# A minibinder against a universal stress protein from Cytophagales

The starting design was a 63-residue minibinder that sat against its target, a universal stress protein from Cytophagales, mainly through one strand and one helix.

Target sequence: MKTHTENIPLTSRRILCAVDFSESSLHALRWAVSLARQFDEHLTILYTYRLIKPTQGHALEMKKKIEEDSLQHFRVLEKEYLADPLLSYDFQMEIGFMADRITDQLRHNHISFLVMDKNMHAVNKEMFDDLLGRLSIPLVLVP

Starting design: DDDDEAYVWVKVDIEKDEKTGKLIMRVKFFLDDDSEDAKKLLKYYRVTLKKIAKELGTEYVED

Here is the predicted structure of the unmutated complex.
């Protein structure tokens, strides 16, 4: 009887890759996969979104729709980029700003590398530079 | 004791030459001390990053 597979322990170290499903973020994902494989670490793929002016009683439905669409996008990239059976990974969808959700990850996990594309970094450069300067985490920026 | 306070920070910048399309992995290490643990960790990162650059057809450059 196999009763332990649901709780296979993650390593204490992770590669964190921020994605927004743009072509450049998928290029960053290729590097994150290689980092995870070569360092033998778990890969967490983080996507964030925000609700634009939700009306009362509709916020849950908006969230559900966005997350269903995002999961569908993830299933497509999963086949293309994450097919290696030895790769340990998970996909996380969070409401909020990417920098804040990365901060949450750093407080709960040991992150060996943060991977993001240069466009994502550039759009919020001041916020990310402040975060990275405070936390001194290894960073991989991908064009 | 363990010297867990040895600290190595690394920044990796993947550069693409827009004319040629060639990729360069530019790596910079930052060390807070010169302990043997810090040197071992730096070597581990360096060796592994070079393997990744080779795997992805990218030139490794260390600043």
């Amino acid at each position: 009887m196999k009763t332990h597979t649901e709780n296979i322990p993650l390593t204490s170290r992770r590669i964190l890759c921020a994605v927004d499903f743009s072509e450049s973020s998928l290029h960053a994902l290729r590097w994150a996969v290689s980092l995870a494989r070569q360092f033998d670490e778990h890969l967490t793929i983080l996507y964030t979104y925000r609700l634009i002016k939700p009306t009362q009683g509709h916020a849950l439905e908006m969230k559900k729709k966005i997350e269903e669409d995002s999961l569908q996008h993830f299933r497509v990239l999963e086949k293309e980029y994450l097919a290696d059976p030895l790769l340990s990974y998970d996909f996380q969808m969070e409401i909020g700003f990417m920098a804040d959700r990365i901060t949450d990850q750093l407080r709960h996990n040991h992150i060996s590398f943060l991977v993001m594309d240069k466009n994502m970094h550039a759009v919020n450069k001041e916020m990310f530079d402040d975060l990275l300067g405070r936390l001194s985490i290894p960073l991989v920026l991908v064009p | 004791d363990d010297d867990d306070e040895a600290y190595v920070w690394v920044k990796v910048d993947i550069e693409k030459d827009e004319k040629t399309g060639k990729l360069i992995m530019r790596v910079k290490f930052f060390l807070d001390d010169d302990s043997e643990d810090a040197k071992k960790l730096l070597k581990y990162y360096r060796v592994t990053l070079k393997k990744i650059a080779k795997e992805l057809g990218t030139e490794y450059v260390e600043d």

The binder's first strand paired with the target strand at Leu139 to Leu141, through backbone hydrogen bonds from binder Val10, Val12 and Ile14. Its first helix lay against the target's helical Trp31, Ser34, Leu35, Gln38 and Phe39.

All structures and effects on binding here were a prediction model's presumably sensible estimates, and none was measured. Each design was made from and compared with the parent sequence, meaning the best one so far.

## Isoleucine 52 to glutamine

Ile52, on the binder helix, rested against target Trp31, Ser34, Leu35, Gln38 and Phe39. Mutating it to glutamine gave a large predicted loss. The binder could no longer be placed reliably, probably because a polar amide suited this largely hydrophobic patch poorly.

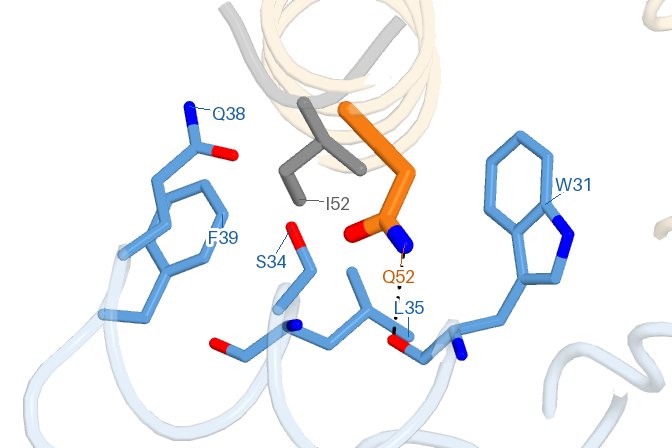
Isoleucine 52 to glutamine, with the old side chain gray, the new one orange, and target Trp31, Ser34, Leu35, Gln38 and Phe39 blue. Dashes in these pictures mark polar contacts in a single prediction; the discussion ignores those that don't recur across predictions.

## Isoleucine 14 to methionine

On the binder's first strand, the Ile14 side chain touched target Trp31, Val142 and Pro143. The methionine design ranked far worse, and its placement was uncertain. Methionine is also hydrophobic, so the likely problem was losing isoleucine's compact, branched shape, which favors strands.

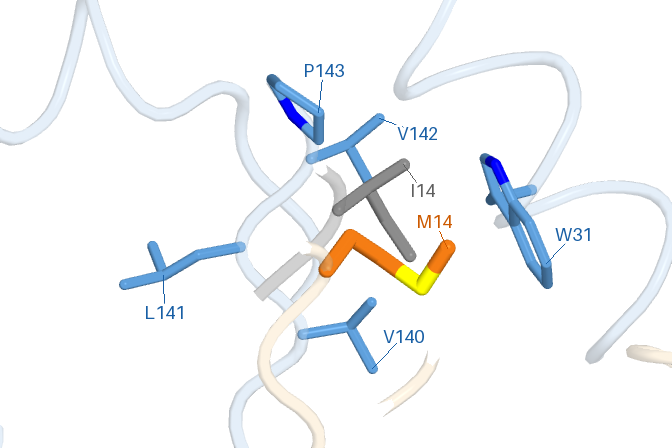
Isoleucine 14 to methionine, beside target Trp31 and Val140 to Pro143.

## Leucine 49 to valine

Leu49 of the binder helix contacted target Phe39. With valine, predicted binding was sharply reduced, and no dependable complex emerged. The shorter side chain may have failed to reach the ring, or supported the helix less well.

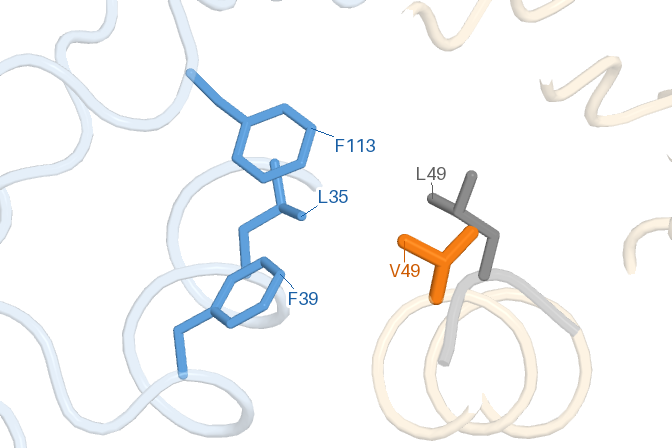
Leucine 49 to valine, with target Leu35, Phe39 and Phe113.

## Tyrosine 45 to tryptophan

Binder Tyr45, a helical turn earlier, hydrogen-bonded to target Arg13 and lay against Phe39. Tryptophan made the design less likely to bind, by the model. Its position on the target was unsettled, so any trouble from the larger ring or the missing hydroxyl remained conjecture.

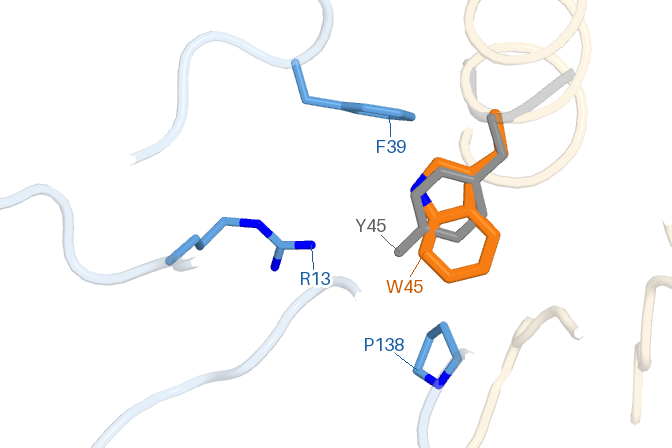
Tyrosine 45 to tryptophan, overlaid on the parent's pose, with target Arg13, Phe39 and Pro138.

## Tyrosine 7 to leucine

Tyr7 lay in a binder loop and had no consistent contact with the target. Leucine left predicted binding about unchanged. It found no lasting partner either, which probably explained the indifference, and the starting design remained the parent sequence.

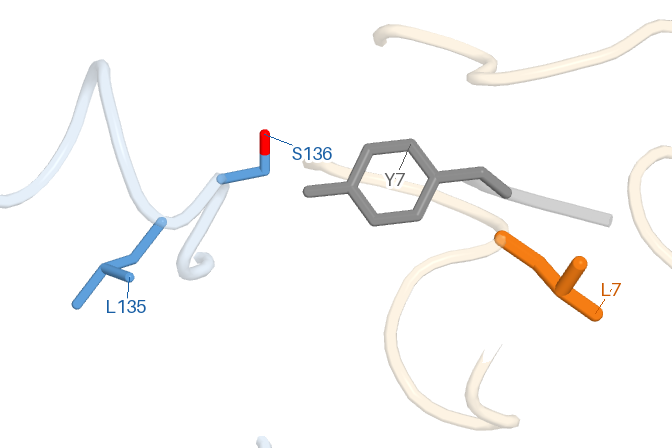
Tyrosine 7 to leucine, near target Leu135 and Ser136.

## Isoleucine 52 to valine

This mutation took one carbon from binder Ile52, which touched target Trp31, Ser34, Leu35, Gln38 and Phe39. Predicted affinity rose greatly, and the design became the parent sequence.

Val52 kept those partners except Phe39. Elsewhere, binder Ile14 gained contact with target Leu141, binder Lys51 leaned on target Gln38, and binder Tyr44 hydrogen-bonded to the backbone of target Phe39. The backbone bond between binder Val10 and target Leu139 was lost. A slightly smaller hydrophobic residue may have let the helix settle more comfortably.

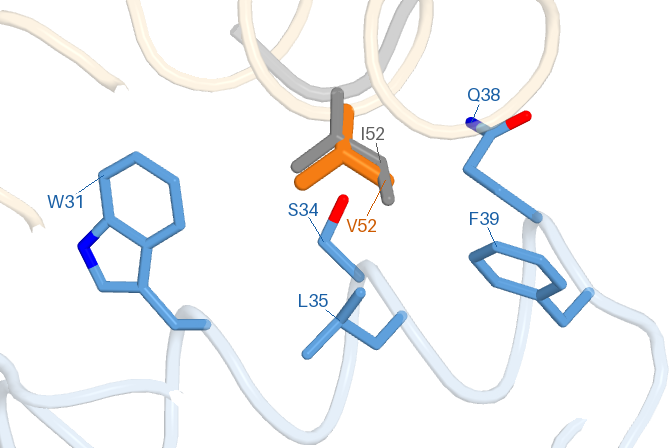
Isoleucine 52 to valine, among target Trp31, Ser34, Leu35, Gln38 and Phe39.

## Lysine 51 to serine

Lys51 on the binder helix lay against target Gln38. The serine design ranked about level with the parent sequence and was not kept. Ser51 hydrogen-bonded to Gln38 through both backbone and side chain, while binder Trp9 lost contact with target Pro138. Polar contacts apparently made up for the lost packing.

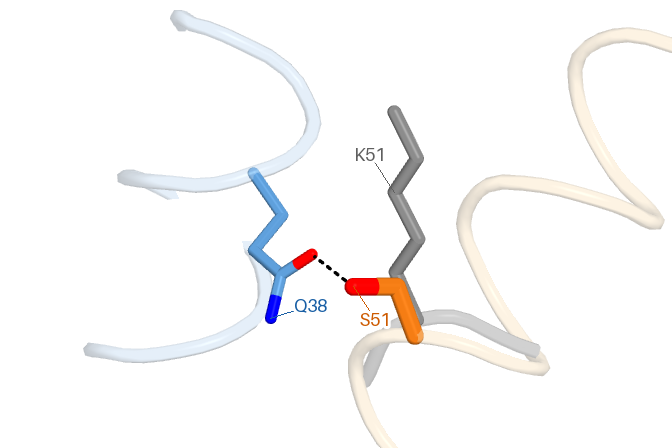
Lysine 51 to serine, next to target Gln38.

## Glutamate 55 to alanine

From the binder helix, Glu55 formed hydrogen bonds to target Ser34 and Gln38. Alanine brought a predicted loss. It only grazed those residues, and binder Tyr45 lost a contact with target Phe113. A methyl group cannot hydrogen-bond, suggesting that the polar links had helped hold the helix.

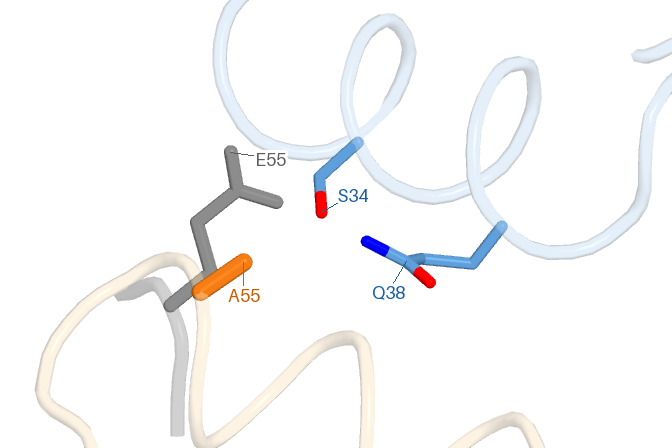
Glutamate 55 to alanine, facing target Ser34 and Gln38.

## Valine 52 to alanine

Binder Val52 sat among target Trp31, Ser34, Leu35 and Gln38. When it became alanine, predicted affinity fell steeply. Ala52 hardly reached these neighbors. Binder Val10 regained its backbone bond, but binder Asp13 lost its salt bridge to target Lys118, and binder Ile14 its packing against target Leu141. Alanine probably underfilled a space that valine fitted well.

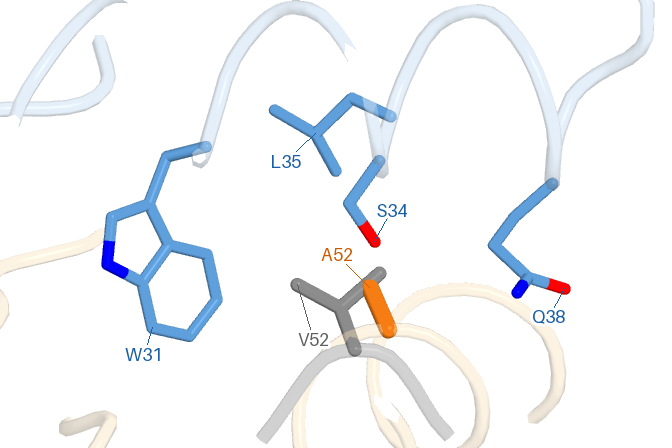
Valine 52 to alanine, with target Trp31, Ser34, Leu35 and Gln38.

## Aspartate 63 to valine

Asp63, the binder's last residue, had no regular partner on the target. Valine made no appreciable difference to predicted binding and was not retained. It too stayed free of the target, presumably too distant to matter, although binder Tyr44 lost its hydrogen bond to the backbone of target Phe39.

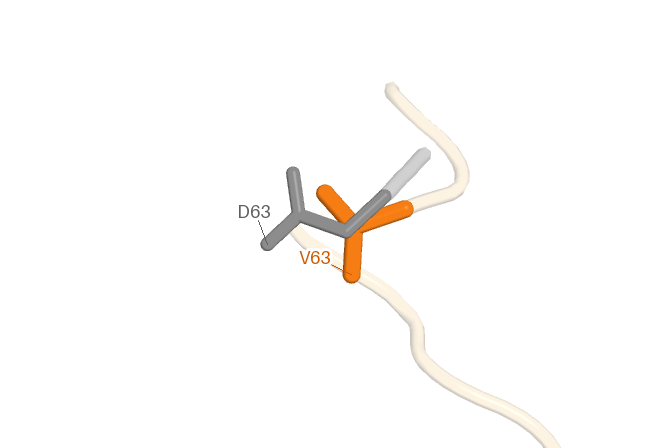
Aspartate 63 to valine, with no target residue close enough to draw.

## Threonine 48 to glycine

Thr48 in the binder helix touched target Gln38 and Phe39. With glycine the ranking held about steady, and the parent sequence stayed. Gly48 only brushed those residues, but binder Val10 recovered its backbone bond to target Leu139, and binder Glu55 formed a salt bridge with target Arg37. These additions may have offset the missing side chain.

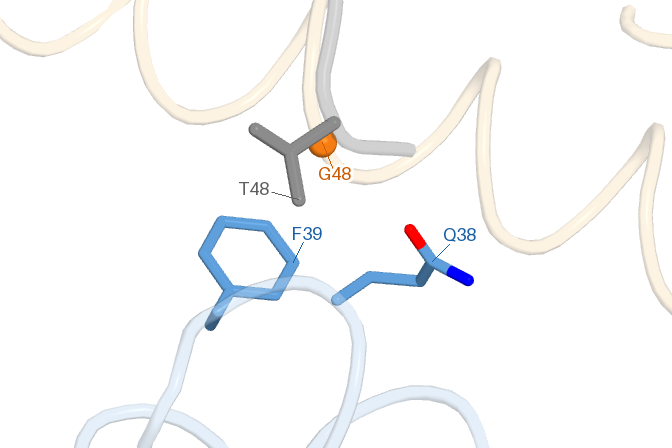
Threonine 48 to glycine, beside target Gln38 and Phe39.

## Isoleucine 14 to phenylalanine

Binder Ile14 now contacted target Trp31, Leu141, Val142 and Pro143, and its backbone bonded to Lys118 and Leu141. Phenylalanine produced a large predicted loss.

The ring kept those contacts and added target Val140, and binder Glu5 formed a salt bridge with target Arg13. However, binder Trp9, Asp13 and Tyr45 lost their respective links to target Pro138, Lys118 and Phe113. The extra bulk may have disturbed the wider interface.

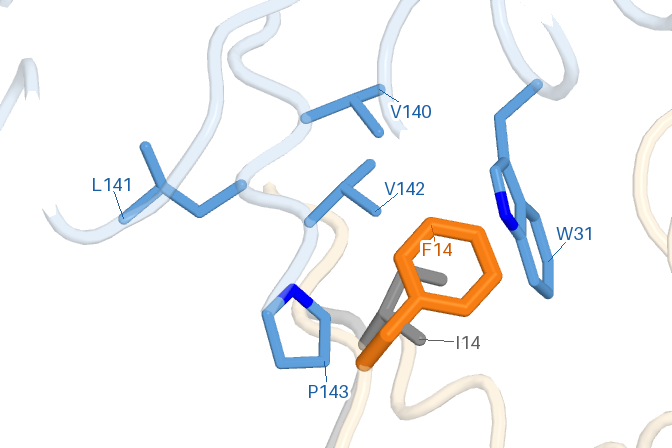
Isoleucine 14 to phenylalanine, with target Trp31 and Val140 to Pro143.

## Lysine 11 to arginine

Lys11, on the binder's first strand, made only glancing contact with target Leu139. Predicted binding was essentially unchanged by arginine, so lysine stayed. Arg11 lay more fully against Leu139, a benefit perhaps cancelled when binder Trp9 parted from target Pro138 and binder Asp13 lost its salt bridge to target Lys118.

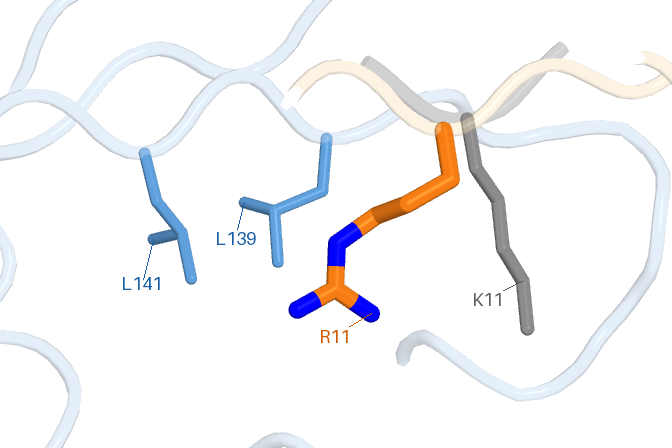
Lysine 11 to arginine, alongside target Leu139 and Leu141.

## Threonine 58 to isoleucine

Thr58, in the loop after the binder helix, rested on target Trp31. By the model, isoleucine made the design far less likely to bind. No trustworthy arrangement was found, so contacts could not explain the result. The loop may have needed a smaller or more polar residue.

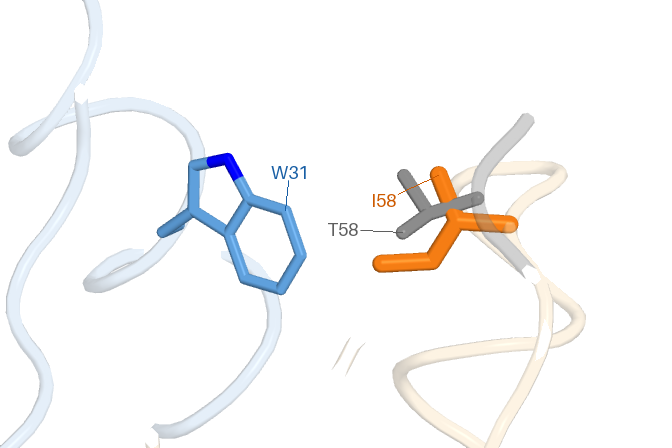
Threonine 58 to isoleucine, next to target Trp31.

## Leucine 23 to phenylalanine

Leu23, on the binder's second strand, skimmed target Trp31 and Pro143. The phenylalanine design ranked worse. Its ring settled against Pro143, but packing was lost between binder Trp9 and target Pro138, and between binder Ile14 and target Leu141. Accommodating the ring possibly shifted the neighboring binder strand.

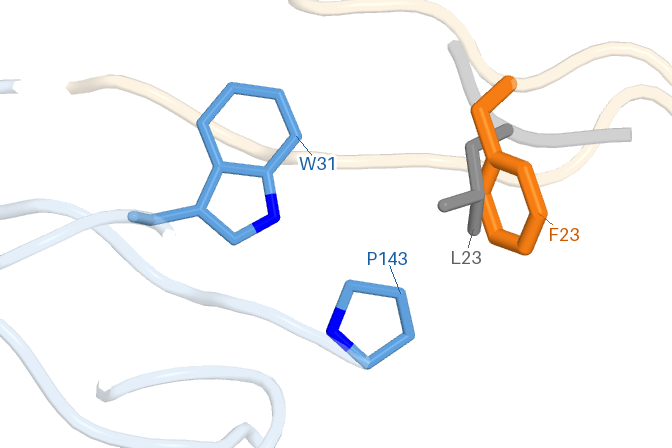
Leucine 23 to phenylalanine, near target Trp31 and Pro143.

## Tryptophan 9 to asparagine

Trp9, early in the binder's first strand, lay against target Ser136 and Pro138. Asparagine gave a predicted gain, and this design, which also carried Val52, became the parent sequence.

Asn9 stayed against target Ser136 and hydrogen-bonded to its backbone, to which binder Tyr7 now also bonded. Binder Val10 regained its backbone bond to target Leu139, though binder Ile14 lost its packing against target Leu141. A small polar side chain probably suited the backbone of this target loop better than a bulky ring.

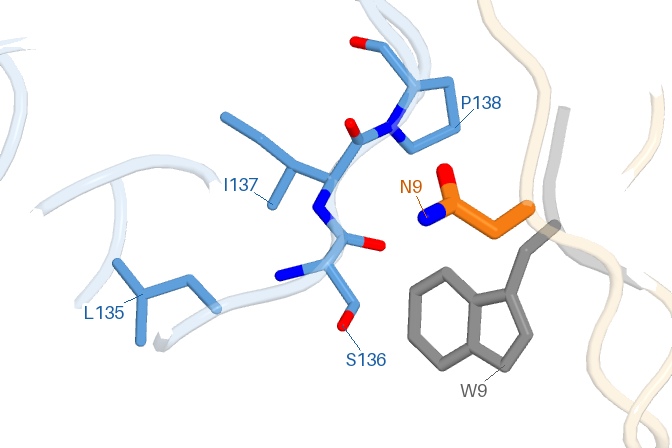
Tryptophan 9 to asparagine, with target Leu135, Ser136, Ile137 and Pro138.

## Leucine 56 to methionine

Leu56, late in the binder helix, touched target Trp31 and Ser34. Predicted affinity stayed about the same with methionine, which was not adopted. Met56 kept both partners and reached target Arg30, while binder Glu55 formed a salt bridge with target Arg37. Either hydrophobic side chain seemed adequate here.

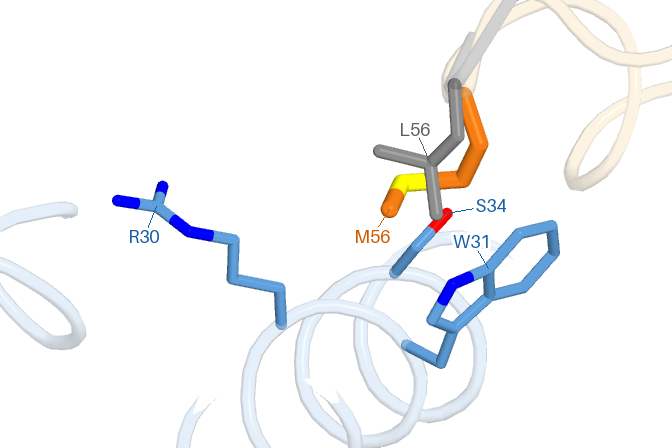
Leucine 56 to methionine, beside target Arg30, Trp31 and Ser34.

## Leucine 23 to aspartate

In this parent sequence, binder Leu23 had no persistent target contact. Aspartate brought neither a predicted gain nor a loss and was not carried forward. It also stayed clear of the target, while binder Glu55 paired with target Arg37. The position seemed to tolerate charge more readily than aromatic bulk, although the two were tried in different parents.

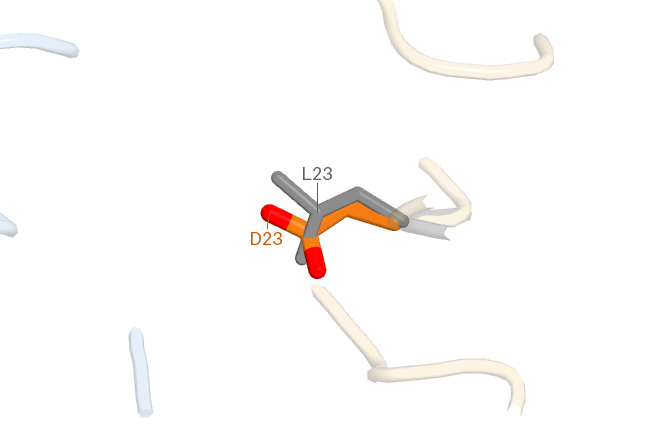
Leucine 23 to aspartate, with no target residue near enough to show.

## Glutamate 15 to lysine

Glu15, on the binder's first strand, scarcely reached target Lys118. After the charge was reversed with lysine, the design ranked much as before, and the parent sequence stood. Lys15 made equally faint contact, suggesting that charge here contributed little.

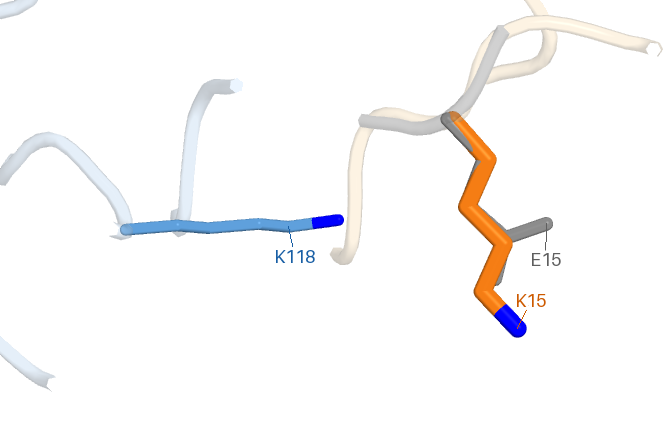
Glutamate 15 to lysine, near target Lys118.

## The final design

The best design combined isoleucine 52 to valine with tryptophan 9 to asparagine. It ranked far better than the start, and its interface was predicted with confidence.

Final sequence: DDDDEAYVNVKVDIEKDEKTGKLIMRVKFFLDDDSEDAKKLLKYYRVTLKKVAKELGTEYVED

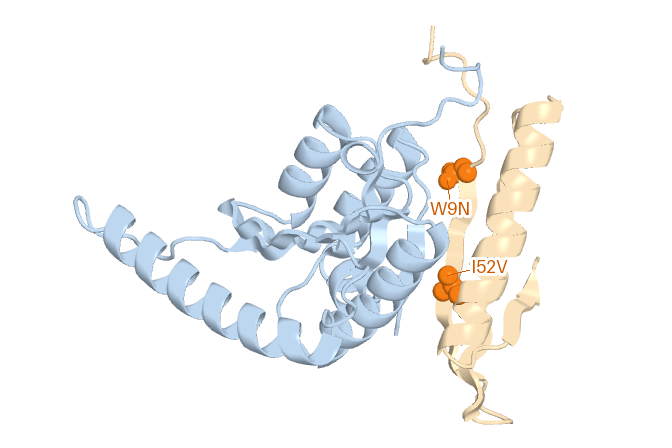
The final complex, with the target pale blue, the binder pale orange, and the mutated side chains Asn9 and Val52 as orange spheres.

## What the predictions favored

The predictions favored a binder strand paired with target Leu139 to Leu141 through Val10, Val12 and Ile14. Binder position 14 did best with compact, branched isoleucine, and position 9 with a small polar residue able to bond to the backbone of target Ser136.

On the binder helix, position 52 called for a hydrophobic side chain of valine's size, facing target Trp31 and Leu35. The model also preferred binder Leu49 and Tyr45 against target Phe39, binder Glu55 hydrogen-bonding to target Ser34 and Gln38, and the binder's loop residue Thr58 beside target Trp31. Binder positions 7, 11, 15, 48, 51, 56 and 63 tolerated the one mutation tried at each.

By these predictions, the binder residues to avoid were glutamine or alanine at 52, methionine or phenylalanine at 14, shorter side chains at 49 and 55, and bulkier ones at 23, 45 and 58. A close fit in size and shape appeared to matter more than added hydrophobic surface.